The starting design is a 67-residue minibinder that lays two helices and their flanking loops across a mostly helical face of its target, a RiboL-PSP-HEPN domain-containing protein from Alphaproteobacteria. All structures and changes in binding described here come from computation, not experiment.

Target: MDDIDDPFIRYRYLGFIAVAAVTAYELAIKDVMQRFADEKHKALGELTRAKFSRLNGRISLNDLKRGQIVCFGRKYLVKFDKKLLEAETIARTAREPSIASSYGNLVSWRHKFVHEGEPPTNATYPELRSAYTQGKEVIRCMDMALRR

Starting design: RVRFLSPDQVADVKAVIARLFRRHVRDDNDGDDDGADGEAVDRKLDKFLRRILRFLFEDDEDDARRQ

Backbone model:
Amino acid sequence: MDDIDDPFIRYRYLGFIAVAAVTAYELAIKDVMQRFADEKHKALGELTRAKFSRLNGRISLNDLKRGQIVCFGRKYLVKFDKKLLEAETIARTAREPSIASSYGNLVSWRHKFVHEGEPPTNATYPELRSAYTQGKEVIRCMDMALRR
Amino acid sequence: RVRFLSPDQVADVKAVIARLFRRHVRDDNDGDDDGADGEAVDRKLDKFLRRILRFLFEDDEDDARRQ
């Protein structure tokens, strides 16, 4: 018997997908920061682990830029903005969804489900998958920016 | 091109989902009701977790994006 046939699970399925996706993003974001910090200096690695141990879904683009990336230096924020703009241009030329909008939708869907108990409204599985796939590019841009 | 999650990170995702899932079960049973068997809930959750985690990695396989 498949758990998808359970009405409780079927109603909430897309909500839990959003939570899983954003949690995966949080873990990837922490990895990117930790790798960068450890490569710079052991003390920075320890500070990074302590400061960013729990993100709790606070990974909106604004959270990333002002709460995380800029903590390593303004030049990395400049690099991130440049990388994201380049990626958005490629996506637009390929007629793909906006990276920033996709990332924001996913984070918003998770936020509403976690805090309001409301699964994504008017969203479908393909829409969540598209948002997850496209939004990953934010993390790739962050990884590329946090390098020397 | 890089594997998105390590095995330890997969376990962390499972833990987050499990805590939220059990909270929703509890909320549907008015918070403190023992109406749901914990072992039956855990079995439903385990099967469900496998499907959610497959979603996270489905991008690496062409067959699934047409659903």

The binder's first helix runs from the target's L27 past A20 and F16 to F8. Its second helix reaches from the target's N-terminal loop to the region around Y132. Each mutant is compared with the reference, the best design so far, which is initially the starting design.

Problem: What does L20Y do in the binder's first helix?

Solution: It scores below the reference. L20 rests against the target's F16, V19 and F113, whereas tyrosine keeps V19 and trades the two aromatic partners for V114. The binder's D59 also loses its salt bridge to target R129. The longer, rigid side chain probably fits this nonpolar patch less well.

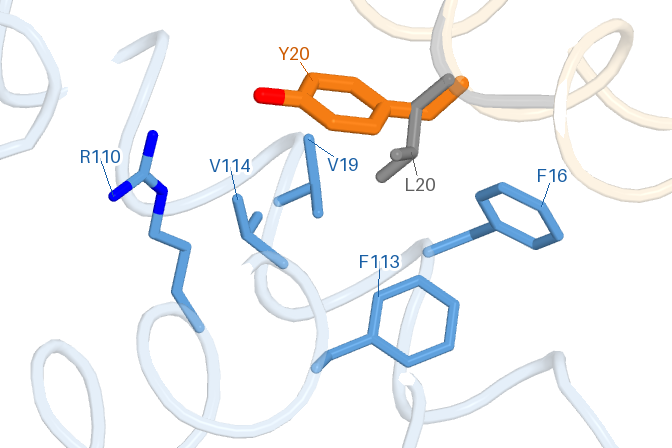
L20Y near target F16, V19, F113 and V114, with the old side chain gray, the new one orange and target residues blue. Only one of the repeated predictions is pictured each time, with dashes for its possible hydrogen bonds; the discussion ignores those that don't recur across predictions.

Problem: How does F21I, one position along, fare?

Solution: The predicted loss is large. The binder's F21 lies against the target's F8 and F16, and with isoleucine no reliable complex emerges. A short, branched side chain may be unable to span these two rings.

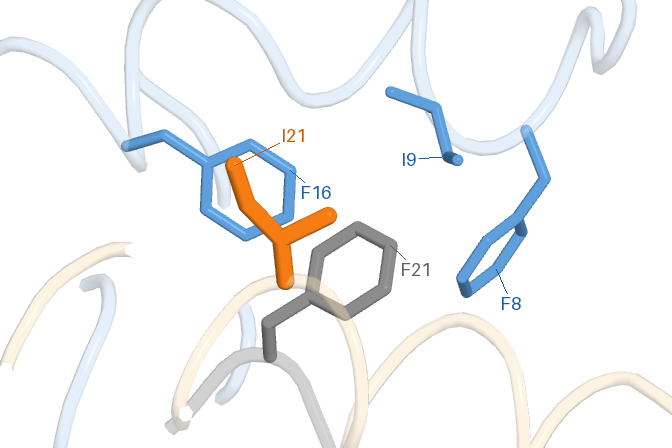
F21I with target F8, I9 and F16.

Problem: What follows from F48W in the second helix?

Solution: This mutant comes out far behind in the prediction. F48 sits among the target's I9, Y13 and F16, and tryptophan leaves the binder's placement uncertain. Its double ring is plausibly too bulky for that space.

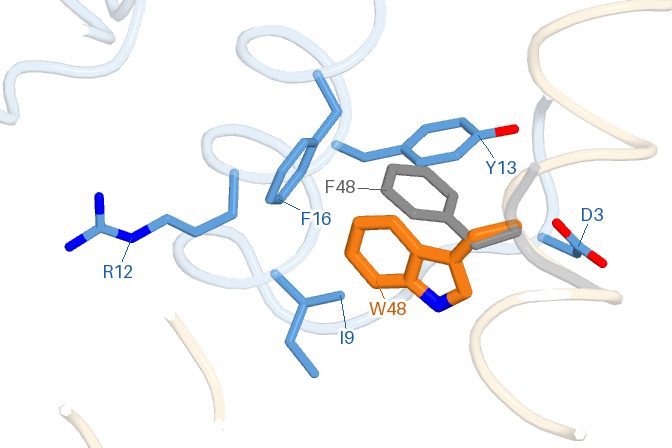
F48W among target I9, Y13 and F16.

Problem: What is the effect of K44W, a turn earlier in that helix?

Solution: It is predicted to be strongly deleterious. K44 touches the target's D3 and forms a salt bridge with D6. Tryptophan hydrogen-bonds to D3 and meets I9, but that bridge disappears, as does the one from binder D28 to target R12. The new contacts seem a poor exchange for a positive charge beside an acidic loop.

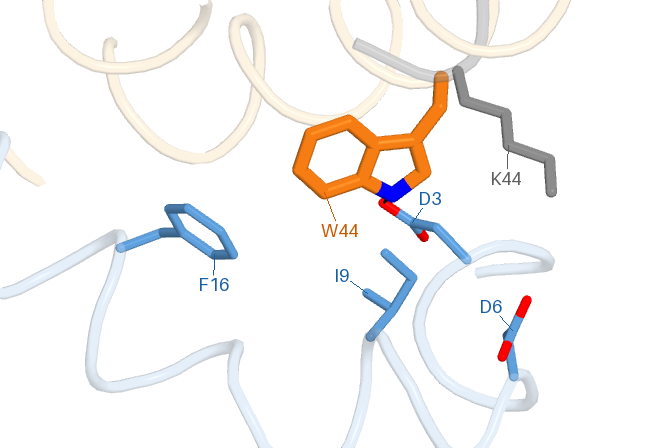
K44W beside target D3, D6 and I9.

Problem: How does L20F, an aromatic replacement without tyrosine's hydroxyl, compare?

Solution: The result is a predicted loss. Phenylalanine retains the target's F16 and V19 but exchanges F113 for V114. As with tyrosine, the binder's I17 loses touch with target F16, suggesting that the ring itself disturbs the local fit.

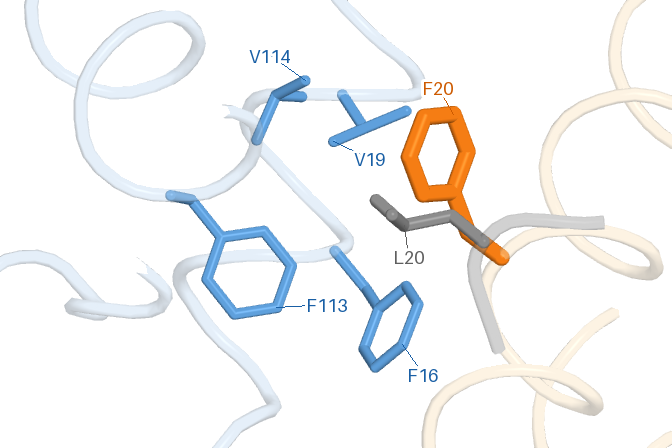
L20F with target F16, V19, F113 and V114.

Problem: What happens with L56A at the end of the second helix?

Solution: It scores far below the reference. L56 nestles against the target's A20, A21, A24 and Y132, and the alanine mutant cannot be placed with confidence. Since the target's alanines offer only methyl groups, the binder probably has to supply the bulk here.

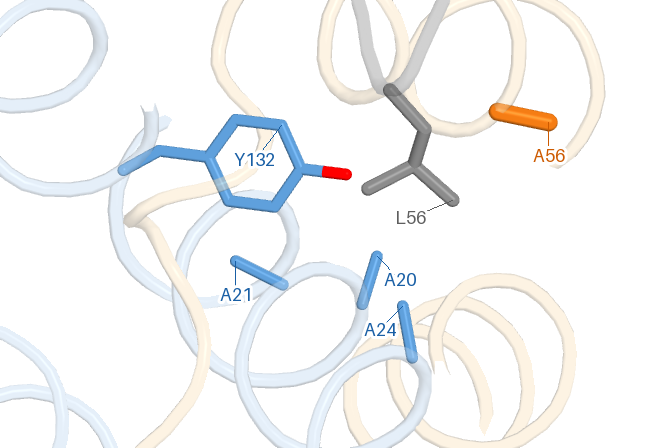
L56A, laid onto the earlier design's pose, with target A20, A21, A24 and Y132.

Problem: What does F21H, which exchanges one ring for another, do?

Solution: It brings a large predicted loss, with no dependable binding arrangement. Histidine is smaller and more polar than phenylalanine, and so is probably a poor partner for the target's F8 and F16.

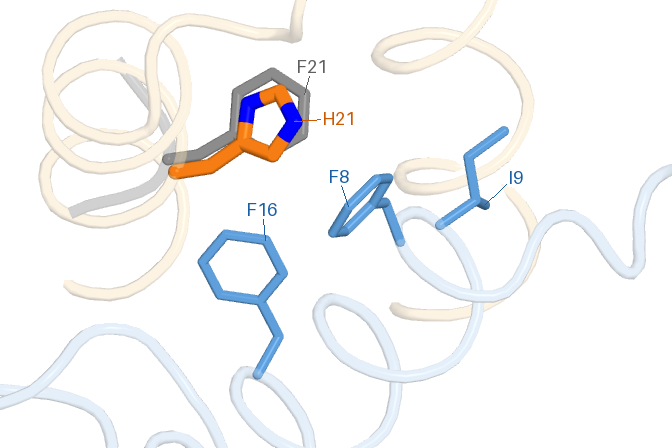
F21H near target F8 and F16.

Problem: How does L5S, in the binder's N-terminal loop, affect the design?

Solution: The mutant falls far behind in the prediction. L5 covers the target's A24, and with serine the modelled complex becomes unreliable. That modest contact hardly explains so large an effect, though leucine may also hold the loop in shape.

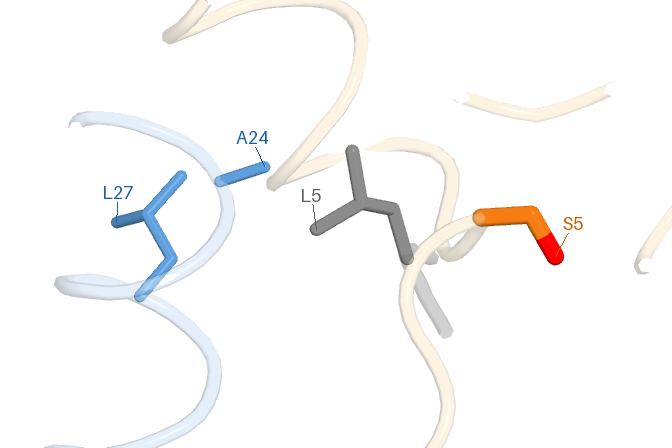
L5S with target A24 and L27.

Problem: And what of L5N at the same position?

Solution: It too scores far below the reference, without a trustworthy pose. Asparagine is closer to leucine in size, so nonpolar character appears to matter over the target's A24.

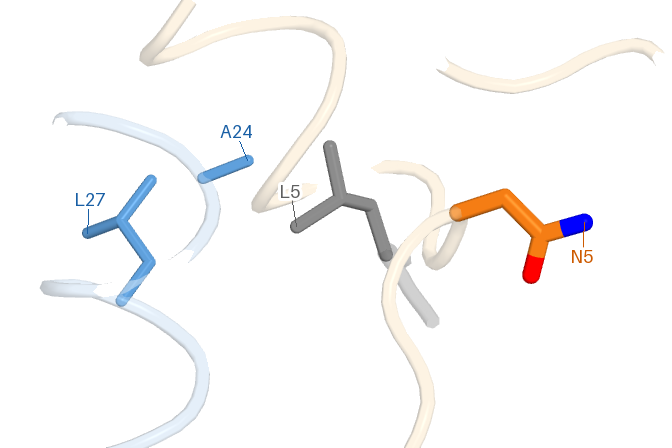
L5N beside target A24 and L27.

Problem: What does V13E do in the first helix?

Solution: A large loss is predicted. V13 faces the target's A20 and T23, and with glutamate no convincing complex forms in the model. Burying a carboxylate against this largely nonpolar surface is likely to be costly.

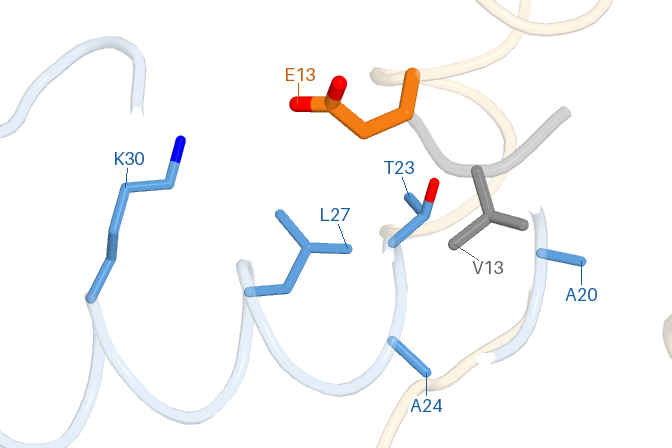
V13E with target A20, T23, A24 and L27.

Problem: How does A40R, in the second helix, fare?

Solution: It scores above the reference and takes its place. Neither alanine nor arginine touches the target steadily. Elsewhere, binder R51 gains a salt bridge to target D3, and binder V2 and D59 gain contacts, while binder L56 loses a backbone hydrogen bond to target Y132. The effect seems indirect, and the contacts do not establish its cause.

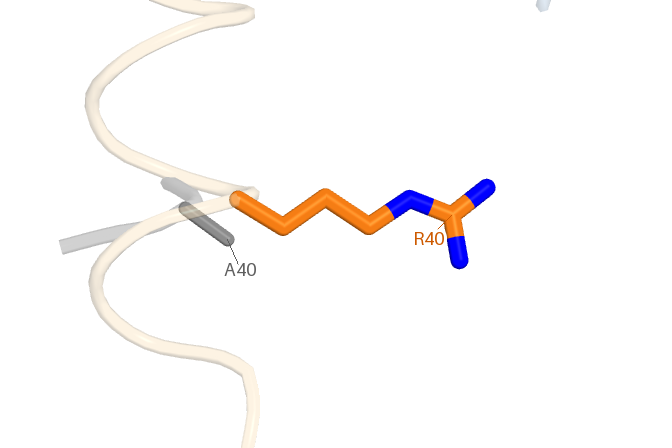
A40R, with no target residue close enough to be drawn.

Problem: With A40R in place, what does R1E do at the binder's N-terminus?

Solution: It is predicted to be beneficial, and R1E/A40R becomes the reference. R1 lies near the target's R140, which carries the same charge, while glutamate only brushes the target's D143 and R147. Relief of repulsion is the likeliest explanation.

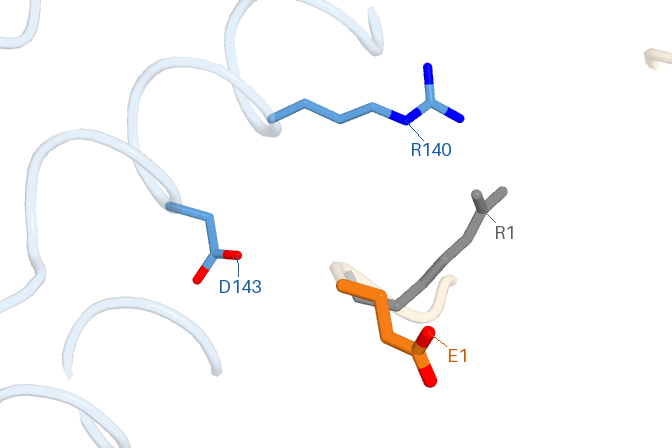
R1E near target R140 and D143.

Problem: What is the outcome of H24Q in the first helix?

Solution: The prediction puts it far behind. H24 hydrogen-bonds to the target's R12 and lies against R12, F16 and F113. Glutamine makes no lasting contact, and the binder shifts on the target. Histidine's flat, polar ring seems to serve both kinds of neighbor in a way that a flexible amide does not.

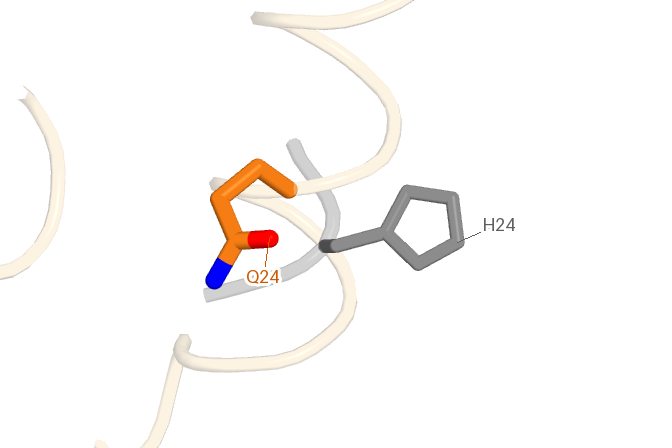
H24Q, with the old binder laid onto the new pose and no target residue close enough to be drawn.

Problem: How does K44L compare with the reference?

Solution: It scores far below it. Leucine cannot make lysine's salt bridge to the target's D6, and the binder's position becomes uncertain. Together with K44W, this points to a need for positive charge here.

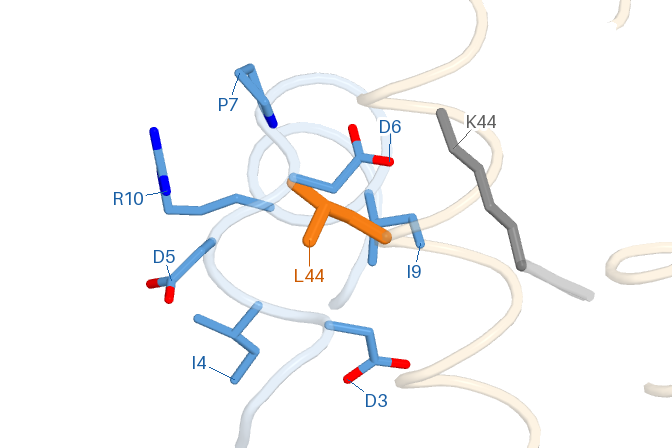
K44L, laid onto the earlier design's pose, beside target D3, D6 and I9.

Problem: What does F21L do?

Solution: This replacement is predicted to be strongly deleterious, again yielding no reliable complex. With isoleucine, histidine and leucine all scoring poorly, the target's F8 and F16 appear to favor a ring that is both large and nonpolar.

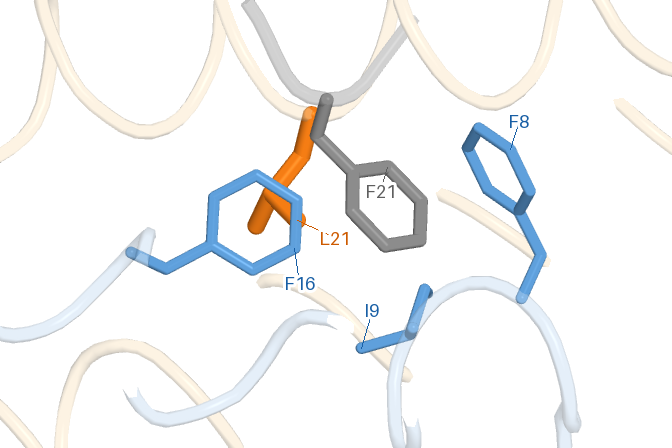
F21L with target F8, I9 and F16.

Problem: What follows from L56E?

Solution: There is a large predicted loss. In the reference, L56 contacts the target's A20, A21 and Y132, but the glutamate mutant has no credible pose. Alanine lacks bulk and glutamate brings charge, so this site seems to need a sizeable hydrophobic side chain.

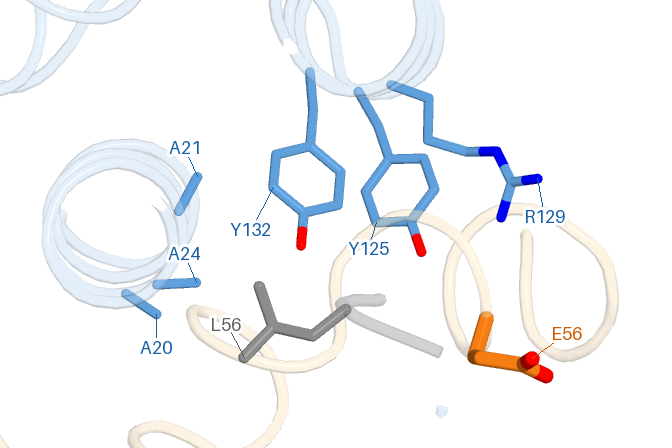
L56E, laid onto the earlier design's pose, with target A20, A21 and Y132.

Problem: How does F48L fare in the second helix?

Solution: It comes out ahead in the prediction, making R1E/A40R/F48L the reference. Leucine keeps phenylalanine's contacts with the target's I9, Y13 and F16. Position 48 loses a backbone hydrogen bond to target D3, but binder R51 gains one to D3's backbone, and binder K44 now rests against target D6. Given the tryptophan result, this looks like a tight space where a smaller side chain lets its neighbors settle.

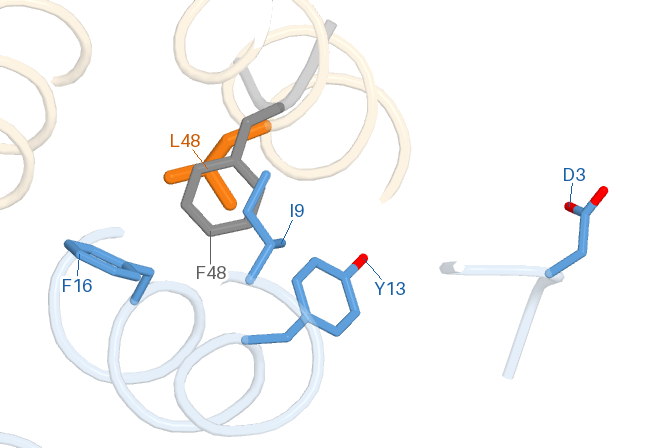
F48L among target D3, I9, Y13 and F16.

Problem: What difference does V13I make?

Solution: It is predicted to be neutral, and the reference stands. Isoleucine retains the target's A20 and T23 and reaches A24, while binder L5 loses its contact with A24. Gains and losses elsewhere may likewise cancel. The site apparently tolerates an extra carbon far better than a charge.

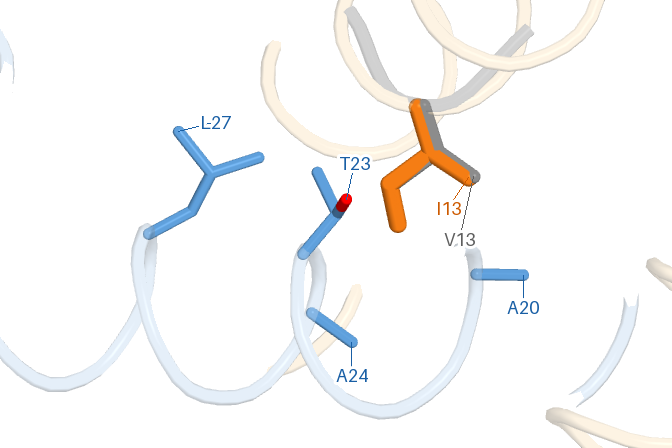
V13I with target A20, T23 and A24.

Problem: What does V16A, in the first helix, do?

Solution: The mutant scores below the reference. Valine sits against the target's T23, which alanine only grazes, and binder F4 also loses contact with target A24 and Y132. The smaller side chain probably leaves this helix less well supported.

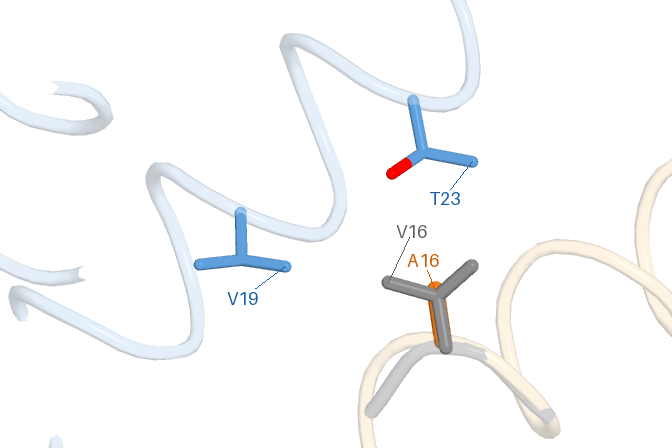
V16A near target V19 and T23.

The best design overall is R1E/A40R/F48L, which shows a large predicted gain over the start and has a confidently modelled interface.

Final design: EVRFLSPDQVADVKAVIARLFRRHVRDDNDGDDDGADGERVDRKLDKLLRRILRFLFEDDEDDARRQ

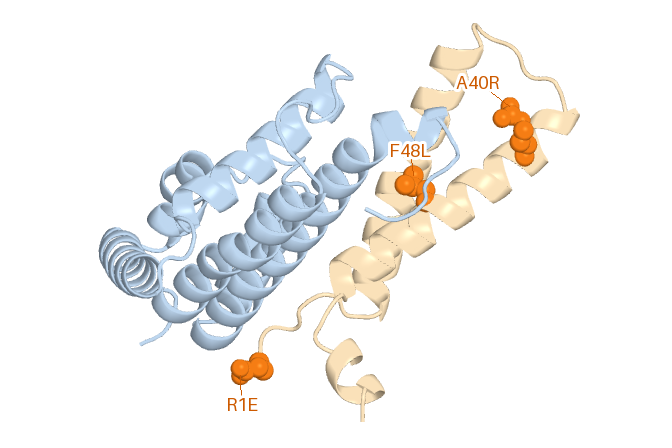
The final complex, with the target pale blue, the binder pale orange and the side chains that differ from the start as orange spheres.

Against this target, the predictions favor a closely fitted hydrophobic core. Around the target's F16, that means phenylalanine at binder position 21 and leucine rather than an aromatic ring at 20 and 48. Along the target's A20, T23 and A24, it means leucine at binder positions 5 and 56, valine or isoleucine at 13, and valine rather than alanine at 16. The binder's F4 and F55 also make broad contacts around target Y132, though neither is varied here.

At the edges, the predictions favor binder H24 against target R12, binder K44 paired with target D6, and glutamate over arginine at binder position 1, near target R140. Binder R40 helps for reasons that remain unclear. They disfavor polar or charged replacements at the nonpolar sites, extra bulk at 20 and 48, smaller side chains at 16, 21 and 56, and loss of the positive charge facing the target's acidic loop.